Mutational analysis of a nanobody designed against a Bacillales autolysin

The target was an autolysin from Bacillales, possibly a single domain of the protein: MKIIQKNFQFLESFEPLEKVQNIIVHHTSRAHMTADECHEFHQKERGWSGIGYNYFIEKNGNIIEGRGQHVGAHAYGHNRTSIGICITGDFDIETPTNQQWTSFLWLSSYMMKLYNLQPNQVLGHRELEGVQKSCPGILIDLDEVRSQVMEYITM

The starting binder was a nanobody (VHH) of 122 residues: QVQLVESGGGLVQAGGSLRLSCAASGRTSSILLLGWFRQAPGKERDIVAAILWDKDKIYYADSVKGRFTISRDNAKNTVYLQMNSLKPEDTAVYYCNAAVLRRGTRETYSSWGQGTQVTVSS

Co-folded model of the target and the binder:
Amino acid sequence: MKIIQKNFQFLESFEPLEKVQNIIVHHTSRAHMTADECHEFHQKERGWSGIGYNYFIEKNGNIIEGRGQHVGAHAYGHNRTSIGICITGDFDIETPTNQQWTSFLWLSSYMMKLYNLQPNQVLGHRELEGVQKSCPGILIDLDEVRSQVMEYITM
Amino acid sequence: QVQLVESGGGLVQAGGSLRLSCAASGRTSSILLLGWFRQAPGKERDIVAAILWDKDKIYYADSVKGRFTISRDNAKNTVYLQMNSLKPEDTAVYYCNAAVLRRGTRETYSSWGQGTQVTVSS
């Protein structure tokens, strides 16, 4: 598995992440949004510097570095203490591909080692206090996600 | 394959009620989720309410909680959406969607109904 670095042009530099307490899982709510399209959407539609996610997993399982190990823009009130992993798709109507799941598990395991995290620190966006949406999609069972992460790291 | 047929849309005054029906046929034993989505002009399609079949759990969007009720009739393979206290912002085309499990995988495919128009006048 490999993290692909694109040459995204950000309009500013970002602070490094220092204390990561969570991995937060997102979806795009779009069946076919790529990392490049997400970067453009965040710039043009939201006025942000560029893609807000730390990492982005495309339909084929490619792991694209967004903001990487820098402070993201993906979860209000949690950006300075979390890694945002976006899996592209609309998981209110579909599930991730097998390739996307394989990449998510590897990336989560890698980030957990890097930041000394446990499976119970892997959260969905909707599990954050005050969040009123279905992200990362109602077909994503977050207890099952944490179980799969646990199984993966104990292999 | 799963086929879905919606009915029950129409024009109603604010504060009124409508009941939508979605009849499922075909390979219904593989349905993971059956629910209602809506799309207003110029907006993206949003989830309204859904039943997660295997988990016997119901989801409601915050904007409809307390006003809309989703229910199922297993004998007819039909899901209903009772919409009470309707507001002009509920105006949309309402679609029924089934997320159907591909055998032997975690992957699904979607089956969509044709849509039924709900218009709420002020």
């Amino acid at each position: 598995m490999k993290i692909i670095q694109k040459n995204f042009q950000f309009l500013e530099s970002f602070e490094p992440l220092e204390k990561v307490q969570n991995i937060i899982v997102h979806h795009t709510s779009r069946a076919h949004m790529t990392a490049d399209e997400c970067h453009e959407f965040h710039q043009k539609e939201r006025g942000w510097s560029g893609i807000g996610y730390n990492y982005f997993i495309e339909k084929n399982g490619n792991i694209i570095e967004g903001r990487g190990q820098h402070v993201g823009a993906h979860a209000y009130g949690h950006n300075r203490t979390s890694i945002g992993i976006c899996i592209t798709g609309d998981f209110d109507i579909e599930t991730p591909t097998n390739q996307q799941w394989t990449s998510f598990l590897w990336l989560s395991s890698y980030m957990m080692k890097l930041y000394n995290l446990q499976p119970n620190q892997v959260l969905g966006h909707r599990e954050l206090e005050g969040v009123q949406k279905s992200c990362p999609g109602i077909l994503i069972d977050l207890d099952e996600v944490r179980s799969q992460v646990m199984e993966y790291i104990t292999m | 394959q799963v086929q879905l047929v919606e009915s029950g849309g129409g024009l109603v005054q604010a504060g009124g009620s409508l009941r939508l029906s979605c009849a499922a046929s075909g390979r219904t034993s593989s349905i993971l989720l059956l629910g209602w989505f809506r799309q207003a002009p110029g907006k993206e399609r949003d989830i309204v309410a859904a039943i997660l079949w295997d988990k016997d759990k119901i989801y409601y969007a915050d904007s409809v909680k307390g006003r809309f009720t989703i229910s199922r009739d297993n004998a007819k393979n039909t899901v209903y959406l009772q919409m009470n206290s309707l507001k002009p912002e509920d105006t949309a085309v309402y679609y029924c969607n089934a997320a159907v499990l591909r055998r032997g995988t975690r992957e699904t495919y979607s089956s969509w109904g044709q849509g039924t128009q709900v218009t709420v006048s002020s």

The site consisted mainly of two target loops, one carrying D92, I93 and T95 and the other Q132, S134, I138, L139 and D141, and so mixed hydrophobic side chains with acidic ones. All structures and binding outcomes described here were computed, not measured. Residues are numbered sequentially along each chain, without an antibody numbering scheme. Every mutation was made in the binder, and each mutant was compared with the parent, the best design up to that point.

The mutant combining A50I, L52I and S110D had greatly weakened predicted binding. In the parent, binder S110 hydrogen-bonded to the backbone of target I93, while CDR2 residues A50 and L52 grazed target I138. Aspartate may have suited this acidic region poorly, but no reliable pose emerged to test that idea.

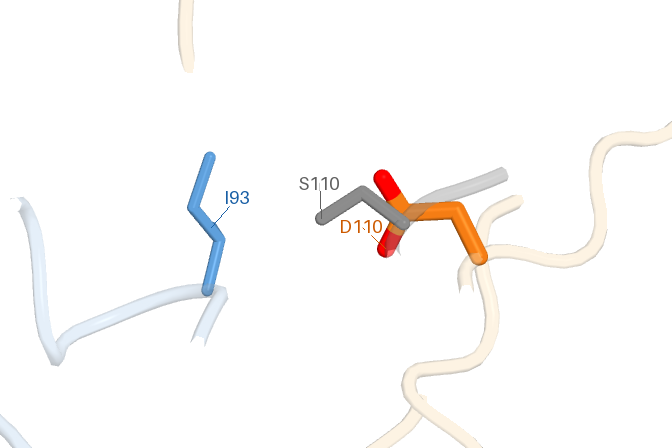
S110D beside target I93, with the old side chain in gray, the new one in orange and target residues in blue. In every panel, a dashed line is a polar contact in that particular model; the text follows the consensus of the predictions, so the two can differ.

Together, L33M, Y59W and A99G were predicted to destabilize the complex severely. Binder L33 had rested on target I138 and L139, and binder Y59 on target S134 and I138. Glycine removed the methyl group that brushed target I93 and L139 and may have loosened CDR3, although the mutant could not be placed with confidence.

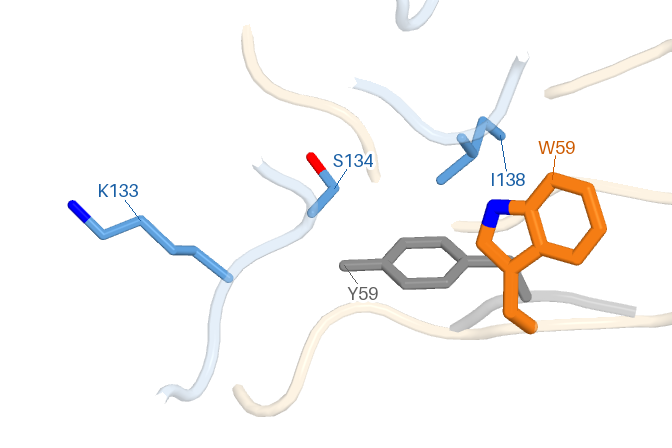
Y59W laid onto the parent's pose, near target K133, S134 and I138.

The L32I, A50G and K55E mutant was seemingly a weaker binder when modelled. Binder L32 had no steady contact, but K55 in CDR2 had formed a salt bridge with target D141. Glutamate would turn that attraction into repulsion, a plausible cause that the uncertain pose left unconfirmed.

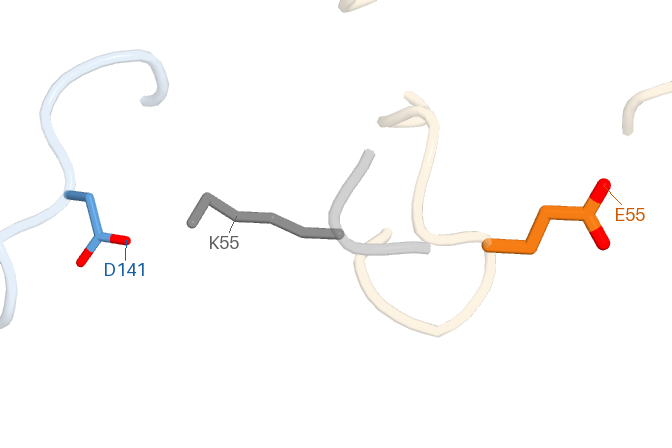
K55E laid onto the parent's pose, beside target D141.

For S29D, A99K and T108I, the prediction was sharply reduced binding. Binder S29 had no regular partner, whereas T108 hydrogen-bonded with target T95. Isoleucine lacks threonine's hydroxyl, and lysine would bring a charge beside hydrophobic target I93 and L139. No dependable pose was found.

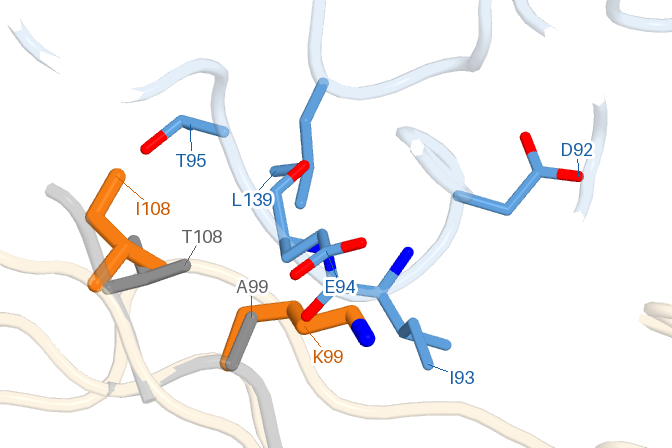
T108I and A99K laid onto the parent's pose, with target D92 to T95 and L139.

With L32P, A50G and R106K, predicted binding fell far below the parent's. None of the replaced residues made substantial contact, and binder R106 only skimmed target T95, E144 and Q148. Proline and glycine may have disturbed the binder's backbone, but the contacts did not explain the loss of a credible pose.

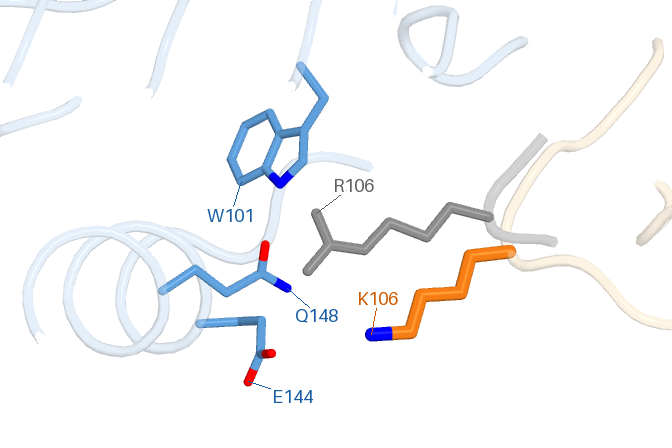
R106K with target W101, E144 and Q148.

L52E, N97G and A99E were computed to destabilize the complex greatly. Binder N97 had lain against target I93, a contact glycine could hardly keep. Both glutamates replaced nonpolar groups near target I138 or L139, probably at a cost, though the arrangement of this complex was unresolved.

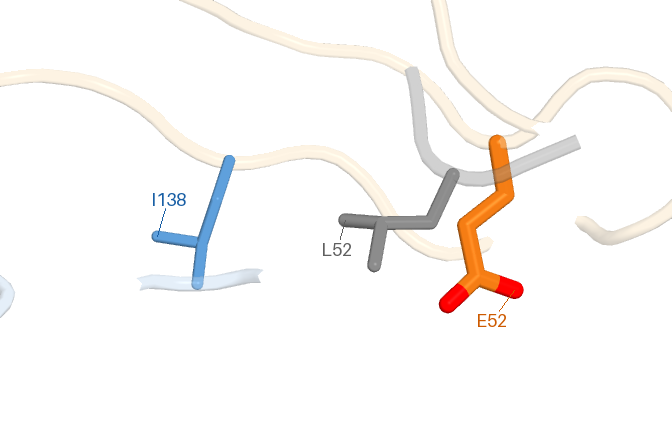
L52E laid onto the parent's pose, near target I138.

The mutant carrying L33Y, N97Y and A99T appeared a far weaker binder in the model. All the replaced residues had faced the target's hydrophobic patch of I93, I138 and L139. Aromatic rings may have overcrowded it, which would fit the absence of a convincing pose.

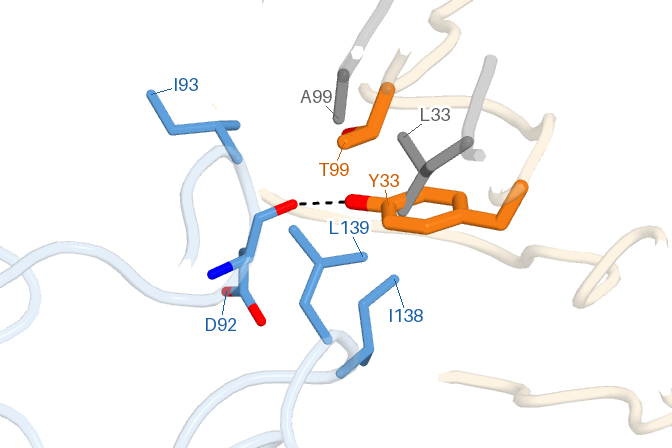
L33Y and A99T with target D92, I93, I138 and L139.

The computed verdict on K55Y, Y59L and S110R was much reduced binding. The mutations removed the charge paired with target D141, the ring on target I138 and the small hydroxyl beside target I93. Without a trustworthy pose, these losses could not be weighed separately.

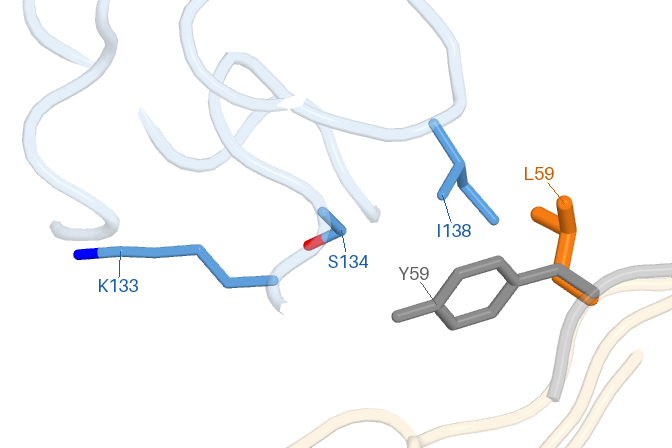
Y59L laid onto the parent's pose, near target K133, S134 and I138.

L32F, L52A and K55L weakened predicted binding considerably. Alanine shortened a side chain at the edge of target I138, and leucine could not pair with target D141. No firm pose was obtained, as with the other replacements of binder K55, suggesting that its charge mattered.

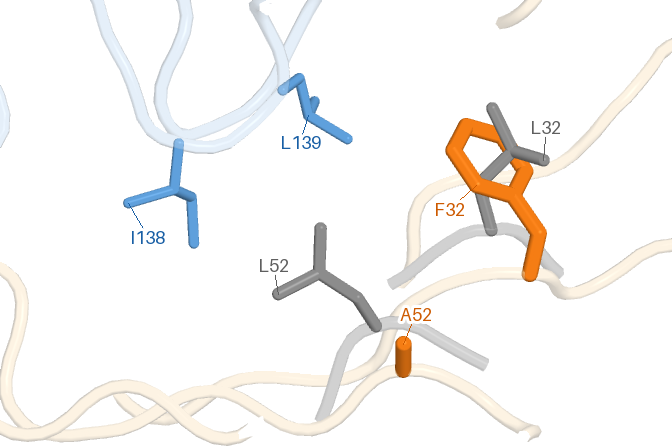
L32F and L52A laid onto the parent's pose, with target I138 and L139.

Y59G, R106S and T108S were expected to leave the complex far less stable. Serine preserved the hydroxyl at binder position 108, but glycine removed the whole side chain covering target S134 and I138. That seemed the likeliest cause, although the pose was again indeterminate.

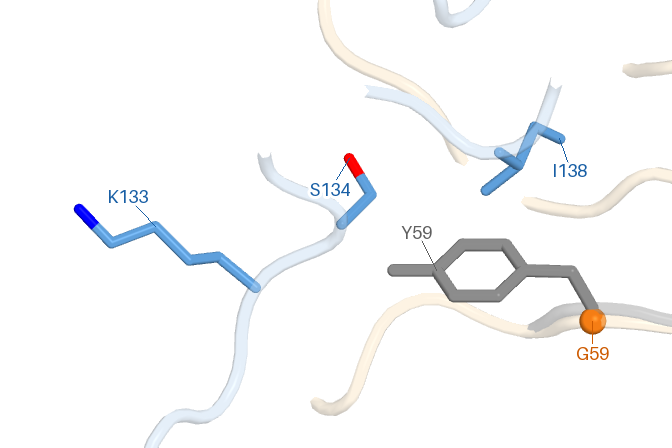
Y59G laid onto the parent's pose, near target K133, S134 and I138.

The L33K, V100S and L101R mutant was modelled as a stronger binder and became the parent. In CDR1, K33 kept the leucine's packing on target I138 and L139 and added a hydrogen bond to the backbone of target D92. Lysine can do both because its hydrocarbon stem ends in an amine. Binder positions 100 and 101 had no steady contact before or after, but indirect contributions could not be excluded.

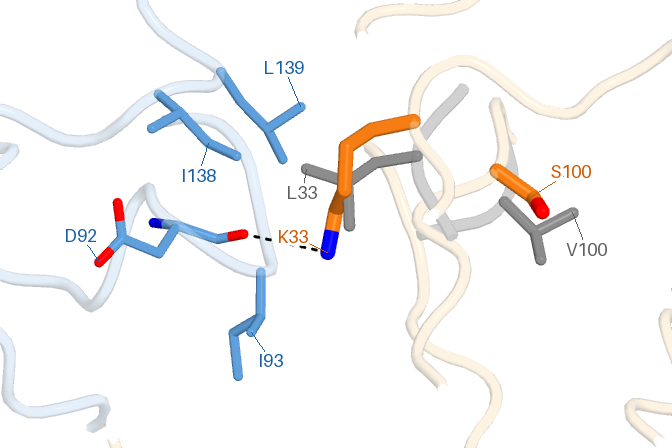
L33K and V100S with target D92, I93, I138 and L139.

The prediction for I31T, K33L and A99V was essentially unchanged binding, and the parent was retained. Leucine gave up the hydrogen bond to target D92, while valine extended the packing at binder position 99 from target L139 to I93. The loss and gain may have cancelled. Binder position 31 stayed out of steady contact.

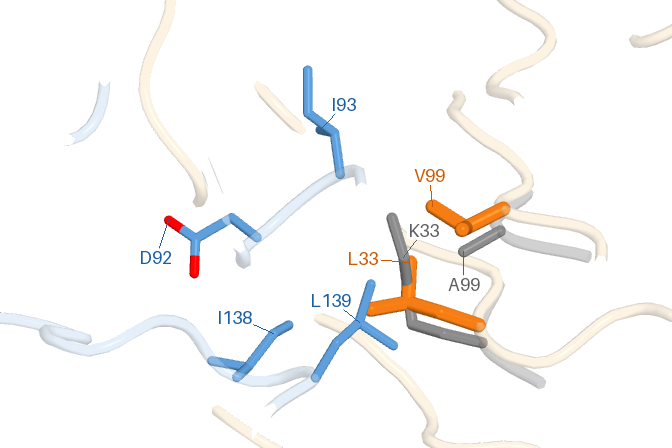
K33L and A99V with target D92, I93, I138 and L139.

Y59W, A99V and T108S improved predicted binding and were carried forward. Binder V99 again reached both target I93 and L139, now with K33 in place, and W59 covered target S134 and I138 as tyrosine had. Binder S108 kept the bond to the backbone of target T95 and replaced packing with a further hydrogen bond to that residue. Binder K55 lost its packing on target D141. No mutation could be credited alone, but Y59W and T108S had both appeared in much poorer mutants, so their companions evidently mattered.

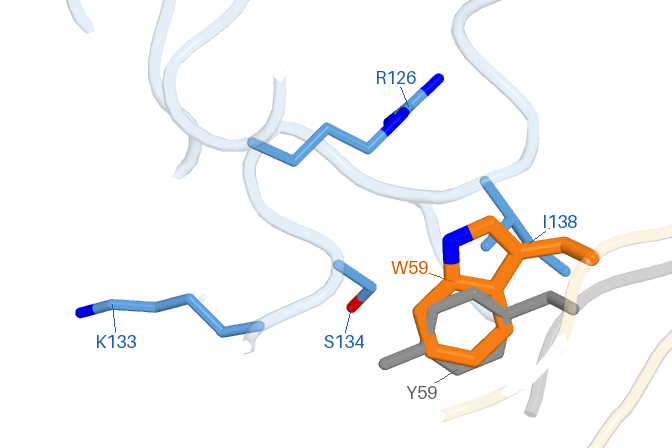
Y59W with target R126, K133, S134 and I138.

V99K, S108T and S110D were predicted to destabilize the complex. Binder K99 left the hydrophobic patch for a salt bridge with target D90, and positions 108 and 110 lost their hydrogen bonds to target T95 and I93. The pose shifted, so that binder K33 paired with target D92 but left I138, and framework F37 and I47 lost their packing on target I93 and D92, respectively. New salt bridges apparently did not compensate for the disrupted fit.

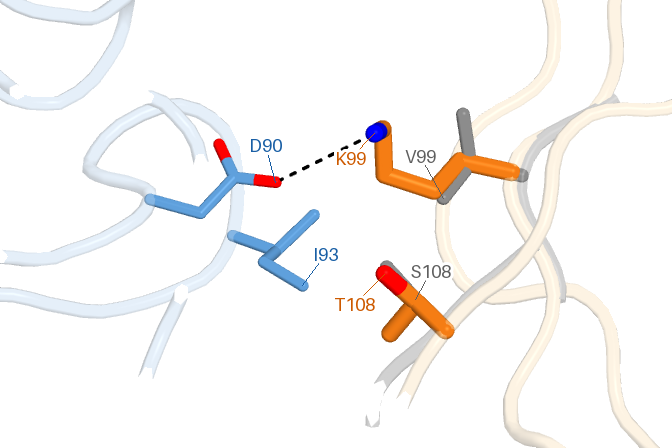
V99K and S108T with target D90 and I93, the parent laid onto the new pose.

The N97R, V99W and R106H mutant seemed a much weaker binder in the model and had no well-defined pose. In this parent, binder R106 hydrogen-bonded with target T95 and N98, which the shorter histidine might not reach. Arginine and tryptophan also added considerable bulk near target I93.

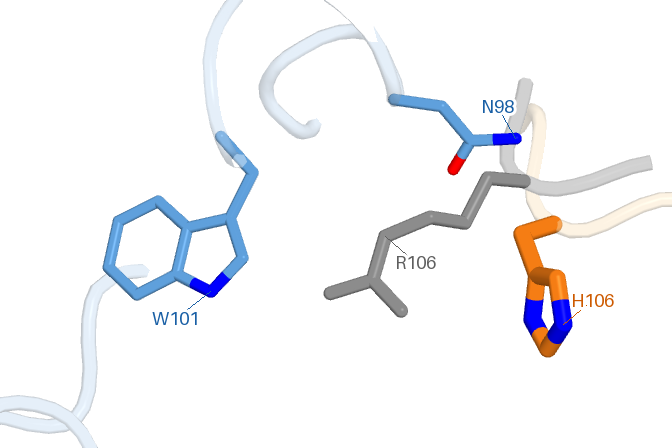
R106H laid onto the parent's pose, near target N98 and W101.

For L32R, N97I and V99A, the computed result was greatly reduced binding, without a reliable pose. Alanine presumably lost valine's reach to target I93, but earlier parents had tolerated it. Binder L32 and N97 made little or no contact here, so the contacts did not account for the size of the drop.

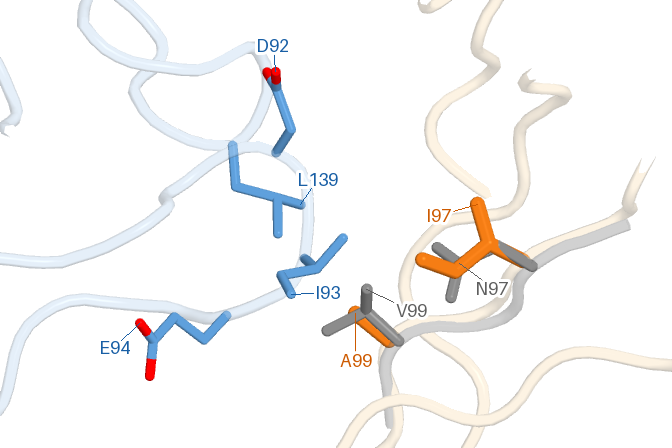
V99A and N97I laid onto the parent's pose, with target D92, I93, E94 and L139.

I31T, R101L and R106K improved predicted binding and were kept. Binder positions 31 and 101 had no steady contact in either form. Binder K106 only grazed target T95 and N98, losing the arginine's hydrogen bonds, while S108 gained packing on T95. These contacts did not clearly explain the improvement.

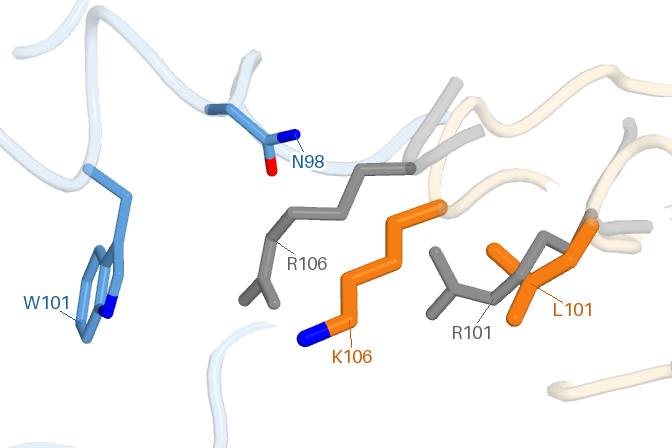
R106K and R101L with target N98 and W101.

This mutant was the best overall, with far better predicted binding than the starting design and a moderately confident interface. It retained I31T, L33K, Y59W, A99V, V100S, R106K and T108S.

Its sequence was: QVQLVESGGGLVQAGGSLRLSCAASGRTSSTLKLGWFRQAPGKERDIVAAILWDKDKIWYADSVKGRFTISRDNAKNTVYLQMNSLKPEDTAVYYCNAVSLRRGTKESYSSWGQGTQVTVSS

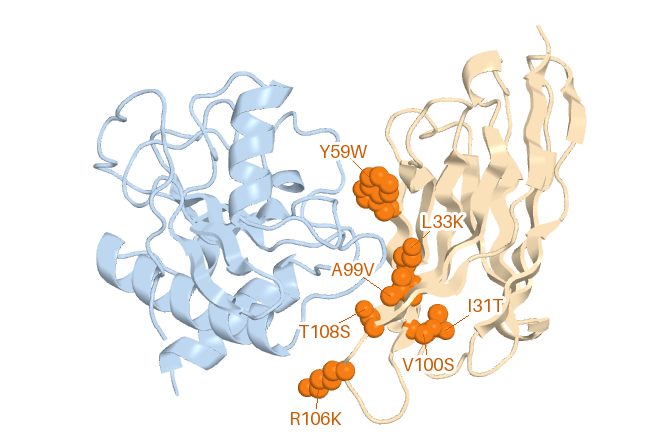
The final complex, with the target in pale blue, the binder in pale orange and side chains differing from the start as orange spheres.

The predictions favored a binder that covered target I93, I138 and L139 with closely fitted side chains. These were valine at binder position 99, an aromatic ring at 59, framework F37, I47 and W112, and lysine at 33, which also reached the backbone of target D92. Around this core they favored small hydroxyl side chains at binder positions 108 and 110 to bond with target T95 and I93, and lysines at 55 and 57 to pair with target D141. They disfavored mutants with charge or great bulk at binder position 99, charge at 110, no ring at 59, or replacements of L32, A50, L52, K55 or N97. Because mutations were always made in groups, these preferences remain inferences.